# Interface edits in a nanobody designed against a Spiribacter glutaredoxin family protein

Target, a glutaredoxin family protein from Spiribacter sp. 2438: MKVMHFYTTEGCRLCDEALQWVIPIMERLSVKLEVIEIMDEASLEKAYGERIPVLAWSHGAESLDWPFDRAAVYRFGMHS

Starting nanobody (VHH): EVQLVESGGGLVQPGGSLRLSCTASGMIYRILYIGWYRQAPGNQRELAATINSSGVTDYADSVKGRFTISRDKNTVYLQMNSLKPEDTAVYYCHLAELLHGGTTYKYWGQGTQVTVSS

Predicted starting complex, target first:
Amino acid sequence: MKVMHFYTTEGCRLCDEALQWVIPIMERLSVKLEVIEIMDEASLEKAYGERIPVLAWSHGAESLDWPFDRAAVYRFGMHS
Amino acid sequence: EVQLVESGGGLVQPGGSLRLSCTASGMIYRILYIGWYRQAPGNQRELAATINSSGVTDYADSVKGRFTISRDKNTVYLQMNSLKPEDTAVYYCHLAELLHGGTTYKYWGQGTQVTVSS
């Protein structure tokens, strides 16, 4: 099953604001979304710590880095 | 378990106003946002307005300037002004919760009918 990951950390207001409108888009596209706390693992913090918020498919290397808008999120969610 | 109870729907004439309310109860770990979706007959449920835990609001383009979302603790209000026939829909209170492990969980109210008609 394909899962979209949203990489974030607690206290990232920019991430929280983006997530507020990203969740409805993923629901409209019928894409399962998991919110990943990067501080839980050192490898995630190293990979994403200066890049969050980031969207990425669980099954590939492709990611959508900030800044992104609604259209970019729609396109990314539609074209895995 | 989280329960959402909404009220305030009804029948109004075009140009009229309604105020919806939604009270969330139960144990909530982390609220991402709370707000309103609406569903007109034959259409998909669409976002109308949300407010996050920091008070940041988000609106569908179709309601901007006419609808105002606000929050007082566990109660969220949607002030709907300058109502149009195309605003006719069932309005659902909606809460997105972040669970441990990163799963988002979504709660829906029963819905309240808003009808804008002359």

The site centered on a helical stretch of the target from R13 to E27, flanked by R70 and a strand carrying V35. Numbering is sequential along each chain and follows no antibody scheme. All structures and binding outcomes were computed rather than measured.

In the starting binder's CDR1, R30 formed a salt bridge with target D16, L32 lay against target L19, and Y33 covered target Q20 and I23. In CDR2, T50, N52 and the V56 backbone hydrogen-bonded to target Q20, while D58 paired with target R70. CDR3 met target V35 through L98 and G102, and target E27 through K106. Each step edited the incumbent, the best binder design so far.

## Step 1: S54Y and V56T

Modeling suggested that, upon S54Y and V56T in CDR2, the binder gained affinity. S54 had only grazed target R13, whereas Y54 lay against target R13 and D16 and hydrogen-bonded to the latter. T56 kept the backbone bond to target Q20 and exchanged valine's packing against target E17 for a hydrogen bond. A broader side chain and an added hydroxyl plausibly suited this charged surface. Both edits were carried forward.

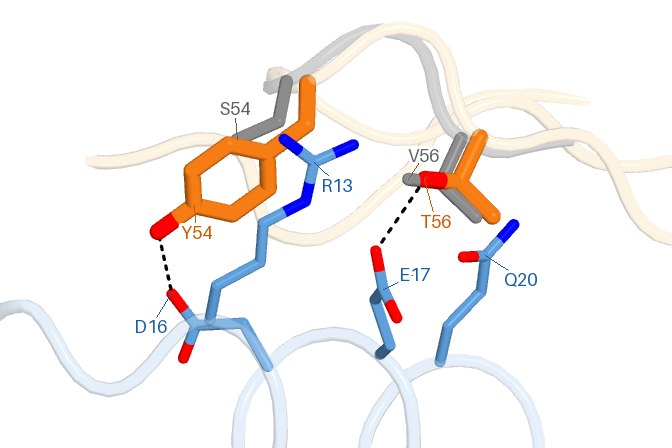
S54Y and V56T near target R13, D16, E17 and Q20, with old side chains gray, new ones orange and target residues blue. The close-ups each come from a single predicted structure, whose polar contacts are dashed; the text goes by what most predictions agree on, which may be fewer bonds.

## Step 2: D58S and L98P

Upon D58S in CDR2 and L98P in CDR3, the complex was predicted to form far less readily. D58 had supplied the salt bridge to target R70, and L98 a nonpolar contact with target V35. The variant had no reliable pose, so any explanation is an inference from the incumbent's contacts. Serine removed the charge, and proline may have distorted CDR3. Neither edit was kept.

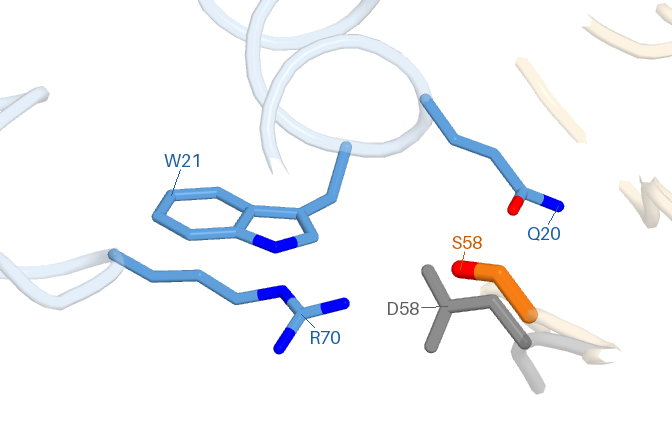
D58S with target Q20, W21 and R70.

## Step 3: D58I and T103K

D58I and T103K were expected to improve binding. I58 gave up the salt bridge and settled against target Q20 and W21, suggesting that nonpolar packing could replace the charge pair. In CDR3, K103 brushed target V35, where T103 had made no lasting contact. Binder T104 also gained contact with V35, while binder G102 lost its backbone hydrogen bond to it. This variant became the incumbent.

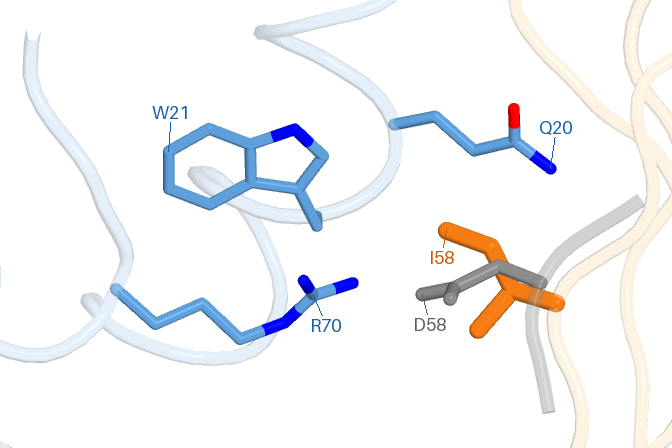
D58I with target Q20, W21 and R70.

## Step 4: Y54V and G102N

Modeling suggested that Y54V and G102N cost the binder much of its affinity. The variant could not be placed with confidence. Valine probably could not reproduce the tyrosine's contacts with target R13 and D16. G102 had sat at the edge of target V35 and E37, where an added side chain may have been awkward. The incumbent stood.

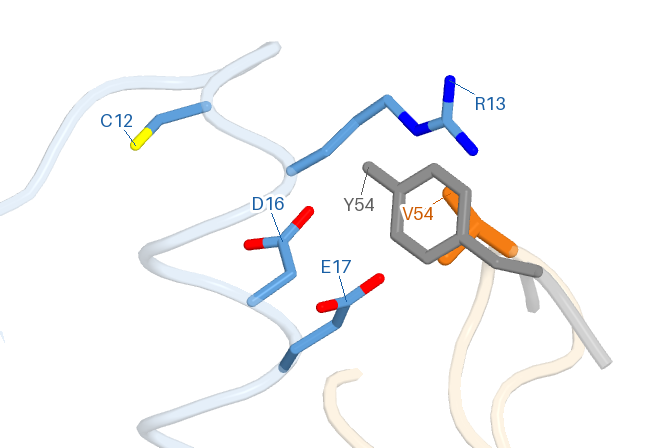
Y54V with target C12, R13, D16 and E17.

## Step 5: N52I and Y54H

With N52I and Y54H, the modelled complex formed much less readily, and its geometry was uncertain. N52 had hydrogen-bonded to target E17 and Q20, which an isoleucine side chain cannot do. Histidine kept a ring at position 54, but with less reach toward target D16. Both edits were dropped.

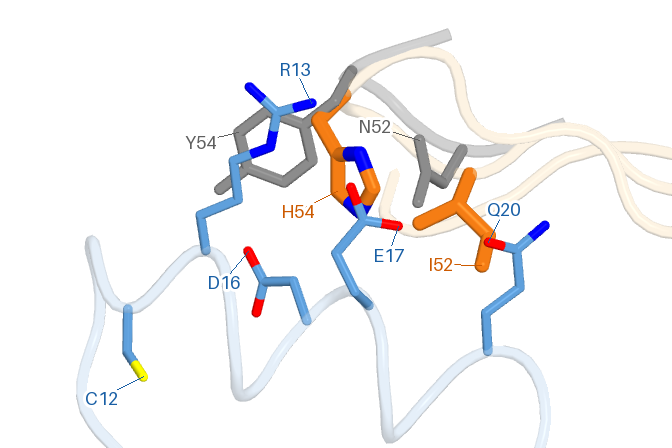
N52I and Y54H laid onto the earlier pose, with target C12, R13, D16, E17 and Q20.

## Step 6: Y33P and T50V

Y33P and T50V were expected to weaken binding sharply. No dependable pose emerged. Proline removed the ring that had covered target Q20 and I23, and valine, though shaped like threonine, lacked a hydroxyl to offer target Q20. Either loss could have been responsible, and the incumbent remained.

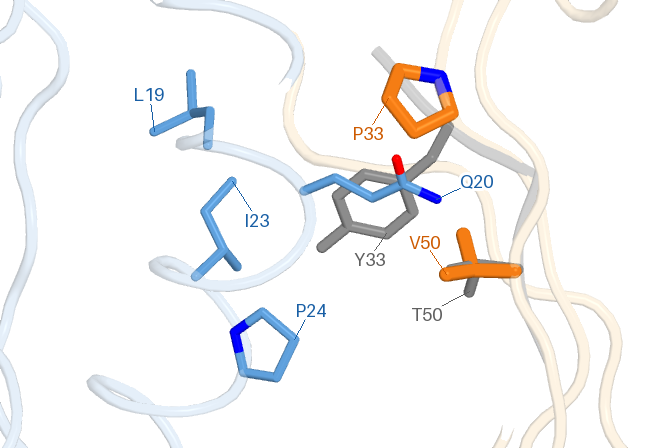
Y33P and T50V laid onto the earlier pose, with target L19, Q20, I23 and P24.

## Step 7: Y54L and G102M

Modeling indicated a large loss of affinity upon Y54L and G102M, and left the new contacts unresolved. Leucine offered bulk but no hydrogen bond to target D16, while methionine may have crowded CDR3 near target V35. The pair was discarded.

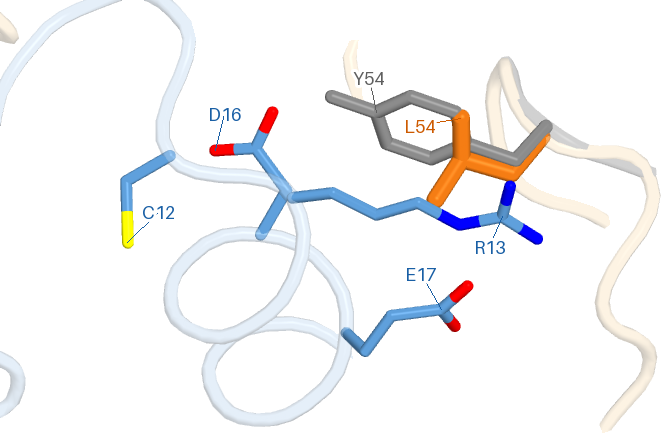
Y54L laid onto the earlier pose, with target C12, R13, D16 and E17.

## Step 8: Y29S and T50L

Upon Y29S and T50L, the complex was predicted to form far less readily, with no clear arrangement. In the incumbent, Y29 of CDR1 hydrogen-bonded to target E10, and T50 to target Q20. Serine was probably too short for the first bond, and leucine had no polar group for the second. Neither edit was retained.

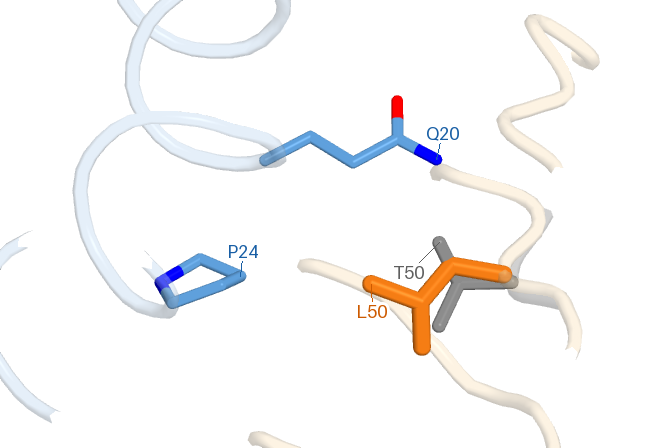
T50L laid onto the earlier pose, with target Q20 and P24.

## Step 9: Y54Q and G102E

Y54Q and G102E were expected to weaken binding greatly. The pose was again unreliable. Glutamine could form hydrogen bonds but lacked a ring to lay against target R13, and glutamate at position 102 may have been repelled by target E37. The incumbent was unchanged.

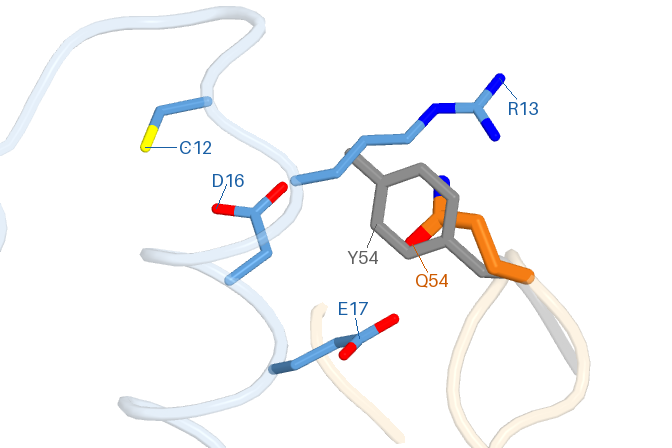
Y54Q with target C12, R13, D16 and E17.

## Step 10: L32R and K106N

Modeling suggested that, upon L32R and K106N, affinity fell steeply. Arginine put a charge where L32 had met the nonpolar target L19, and asparagine could not keep the salt bridge that K106 by then made with target E27. Both were plausible causes, though no trustworthy structure showed either. The edits were set aside.

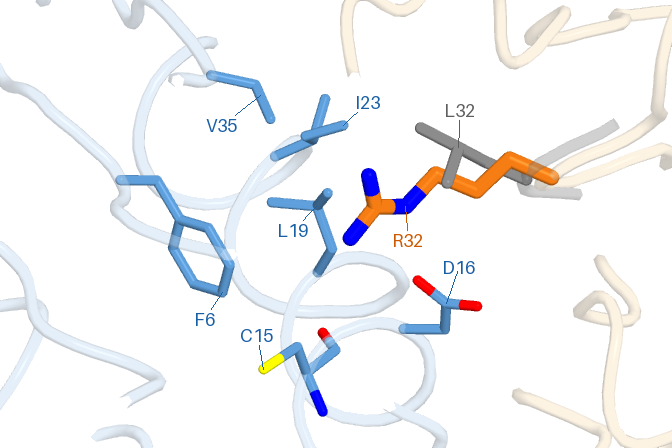
L32R laid onto the earlier pose, with target F6, C15, D16, L19, I23 and V35.

## Step 11: Y33E and L98I

With Y33E and L98I, the computed complex formed much less readily and was poorly defined. Glutamate replaced an aromatic surface with a charge beside target I23. Isoleucine remained hydrophobic, but its branching may have fitted target V35 less well. The incumbent was kept.

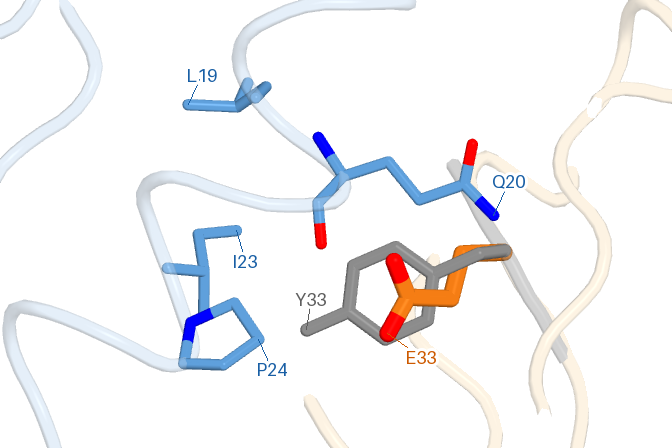
Y33E laid onto the earlier pose, with target L19, Q20, I23 and P24.

## Step 12: Y54E and L98V

Y54E and L98V were expected to weaken binding severely. The new contacts could not be established. Although target R13 was close to position 54, so were the acidic target D16 and E17, which may have disfavored glutamate. Valine shortened the side chain that had reached target V35. Neither edit was adopted.

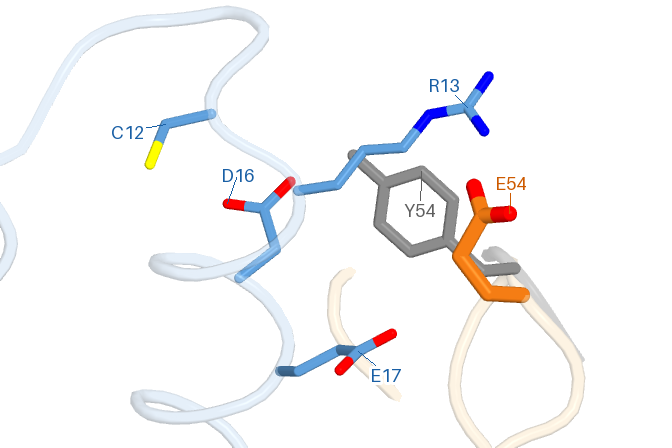
Y54E with target C12, R13, D16 and E17.

## Step 13: A96V and Y105Q

Modeling suggested that, upon A96V and Y105Q in CDR3, the binder gained affinity. Neither original residue had touched the target consistently. V96 only skimmed target I23, and Q105 still had no stable partner. Elsewhere, binder T50 added a backbone hydrogen bond to target Q20, and binder Y37 lost a hydrogen bond to target E27. These contacts did not clearly explain the gain. Both edits were carried forward.

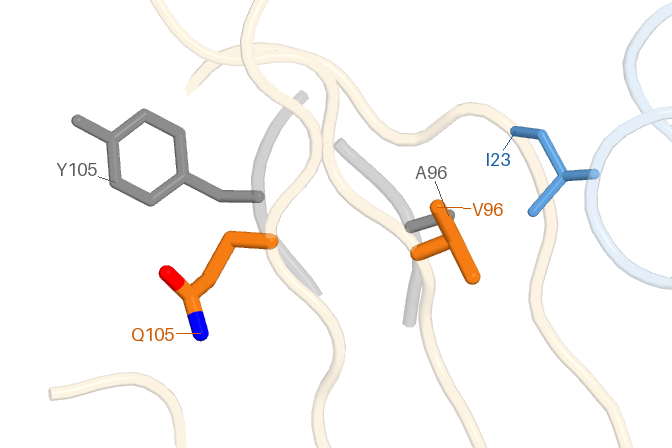
A96V and Y105Q with target I23.

## Step 14: L32V and T50W

Upon L32V and T50W, the complex was predicted to form far less readily, without a settled pose. Valine had less reach toward target L19, and tryptophan was probably too large for the spot where T50 bonded to target Q20. Like valine and leucine earlier, it also removed the hydroxyl at position 50. The incumbent stood.

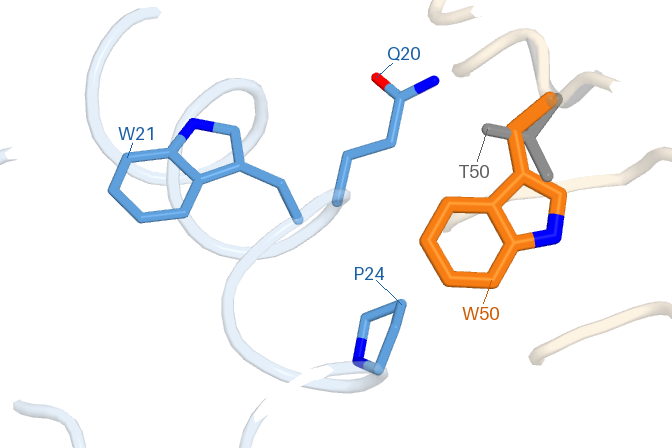
T50W laid onto the earlier pose, with target Q20, W21 and P24.

## Step 15: R30H and T56P

R30H and T56P were expected to weaken binding greatly, and the binder's placement was uncertain. Histidine, shorter and mostly neutral, was unlikely to preserve the salt bridge to target D16. Proline removed the hydroxyl that engaged target E17 and may have disrupted the backbone bond to target Q20. Both edits were dropped.

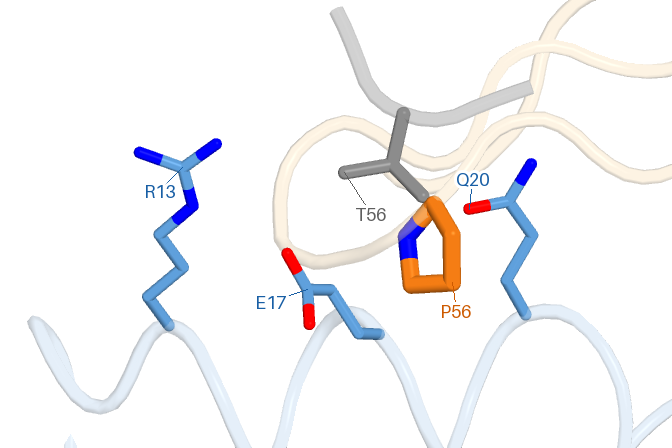
T56P laid onto the earlier pose, with target R13, E17 and Q20.

## Step 16: Y33R and L98V

Modeling pointed to a large loss of affinity upon Y33R and L98V, and gave no credible pose. Arginine, like proline and glutamate, may have been a poor substitute for the ring over target Q20 and I23. However, valine could also have loosened the contact with target V35. The incumbent remained.

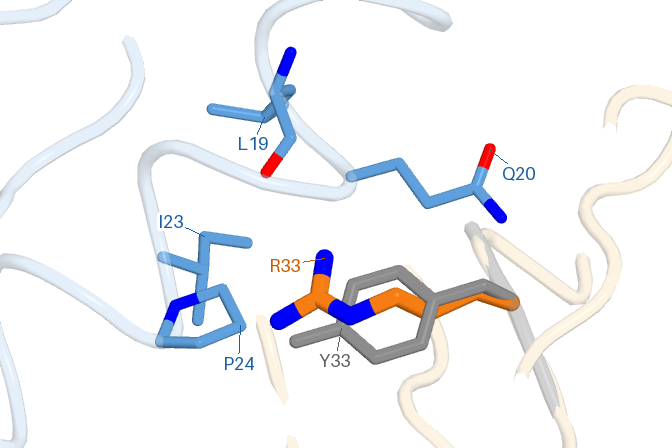
Y33R laid onto the earlier pose, with target L19, Q20, I23 and P24.

## Step 17: T57Q and T104V

Upon T57Q and T104V, the complex was predicted to form more readily. Position 57 in CDR2 made only glancing contact with target Q20 before and after. In CDR3, T104 had by then only brushed target I23 and V35, whereas V104 packed against I23. Exchanging a hydroxyl for a methyl group plausibly suited this nonpolar patch, although the edits were not tested separately. Both were kept.

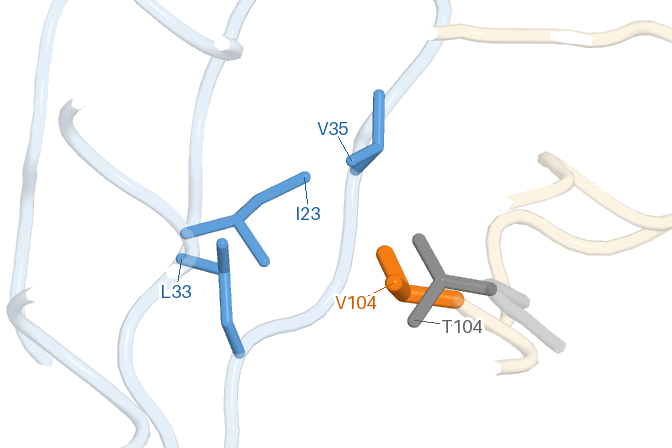
T104V with target I23, L33 and V35.

## The resulting design

The best design overall came from step 17: EVQLVESGGGLVQPGGSLRLSCTASGMIYRILYIGWYRQAPGNQRELAATINSYGTQIYADSVKGRFTISRDKNTVYLQMNSLKPEDTAVYYCHLVELLHGGKVQKYWGQGTQVTVSS

It carried S54Y, V56T, T57Q, D58I, A96V, T103K, T104V and Y105Q. It was predicted to bind far better than the starting nanobody, with a confidently modelled interface. Binder Y54 still lay against target R13 and D16 but now hydrogen-bonded to the backbone of target G11. The backbone bond between binder G102 and target V35 was present again.

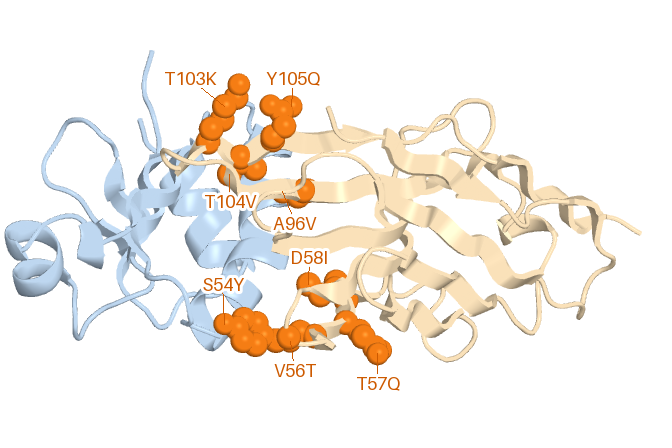
The whole final complex, with the target pale blue, the binder pale orange and side chains that differ from the start as orange spheres.

## What this target wants from a binder

The predictions favored a polar center around target Q20, held by binder T50, N52 and the backbone of residue 56, with the Y33 ring alongside. At the charged patch of target R13, D16 and E17, they favored binder R30, Y54 and T56, with K106 pairing separately with target E27. Nonpolar side chains suited the surrounding surface: L32 on target L19, I58 on target W21, V104 on target I23 and L98 on target V35.

The predictions disfavored variants that replaced the tyrosine at binder position 33 or 54, removed hydrogen-bonding groups at 50 or 52, changed L32 or L98, added a side chain at G102, or put proline into the interface. Variants lacking the R30 or K106 salt bridge also fared poorly, whereas the bridge to target R70 was dispensable. Because every step combined two edits, these preferences are inferred from pairs and do not establish the effect of any single edit.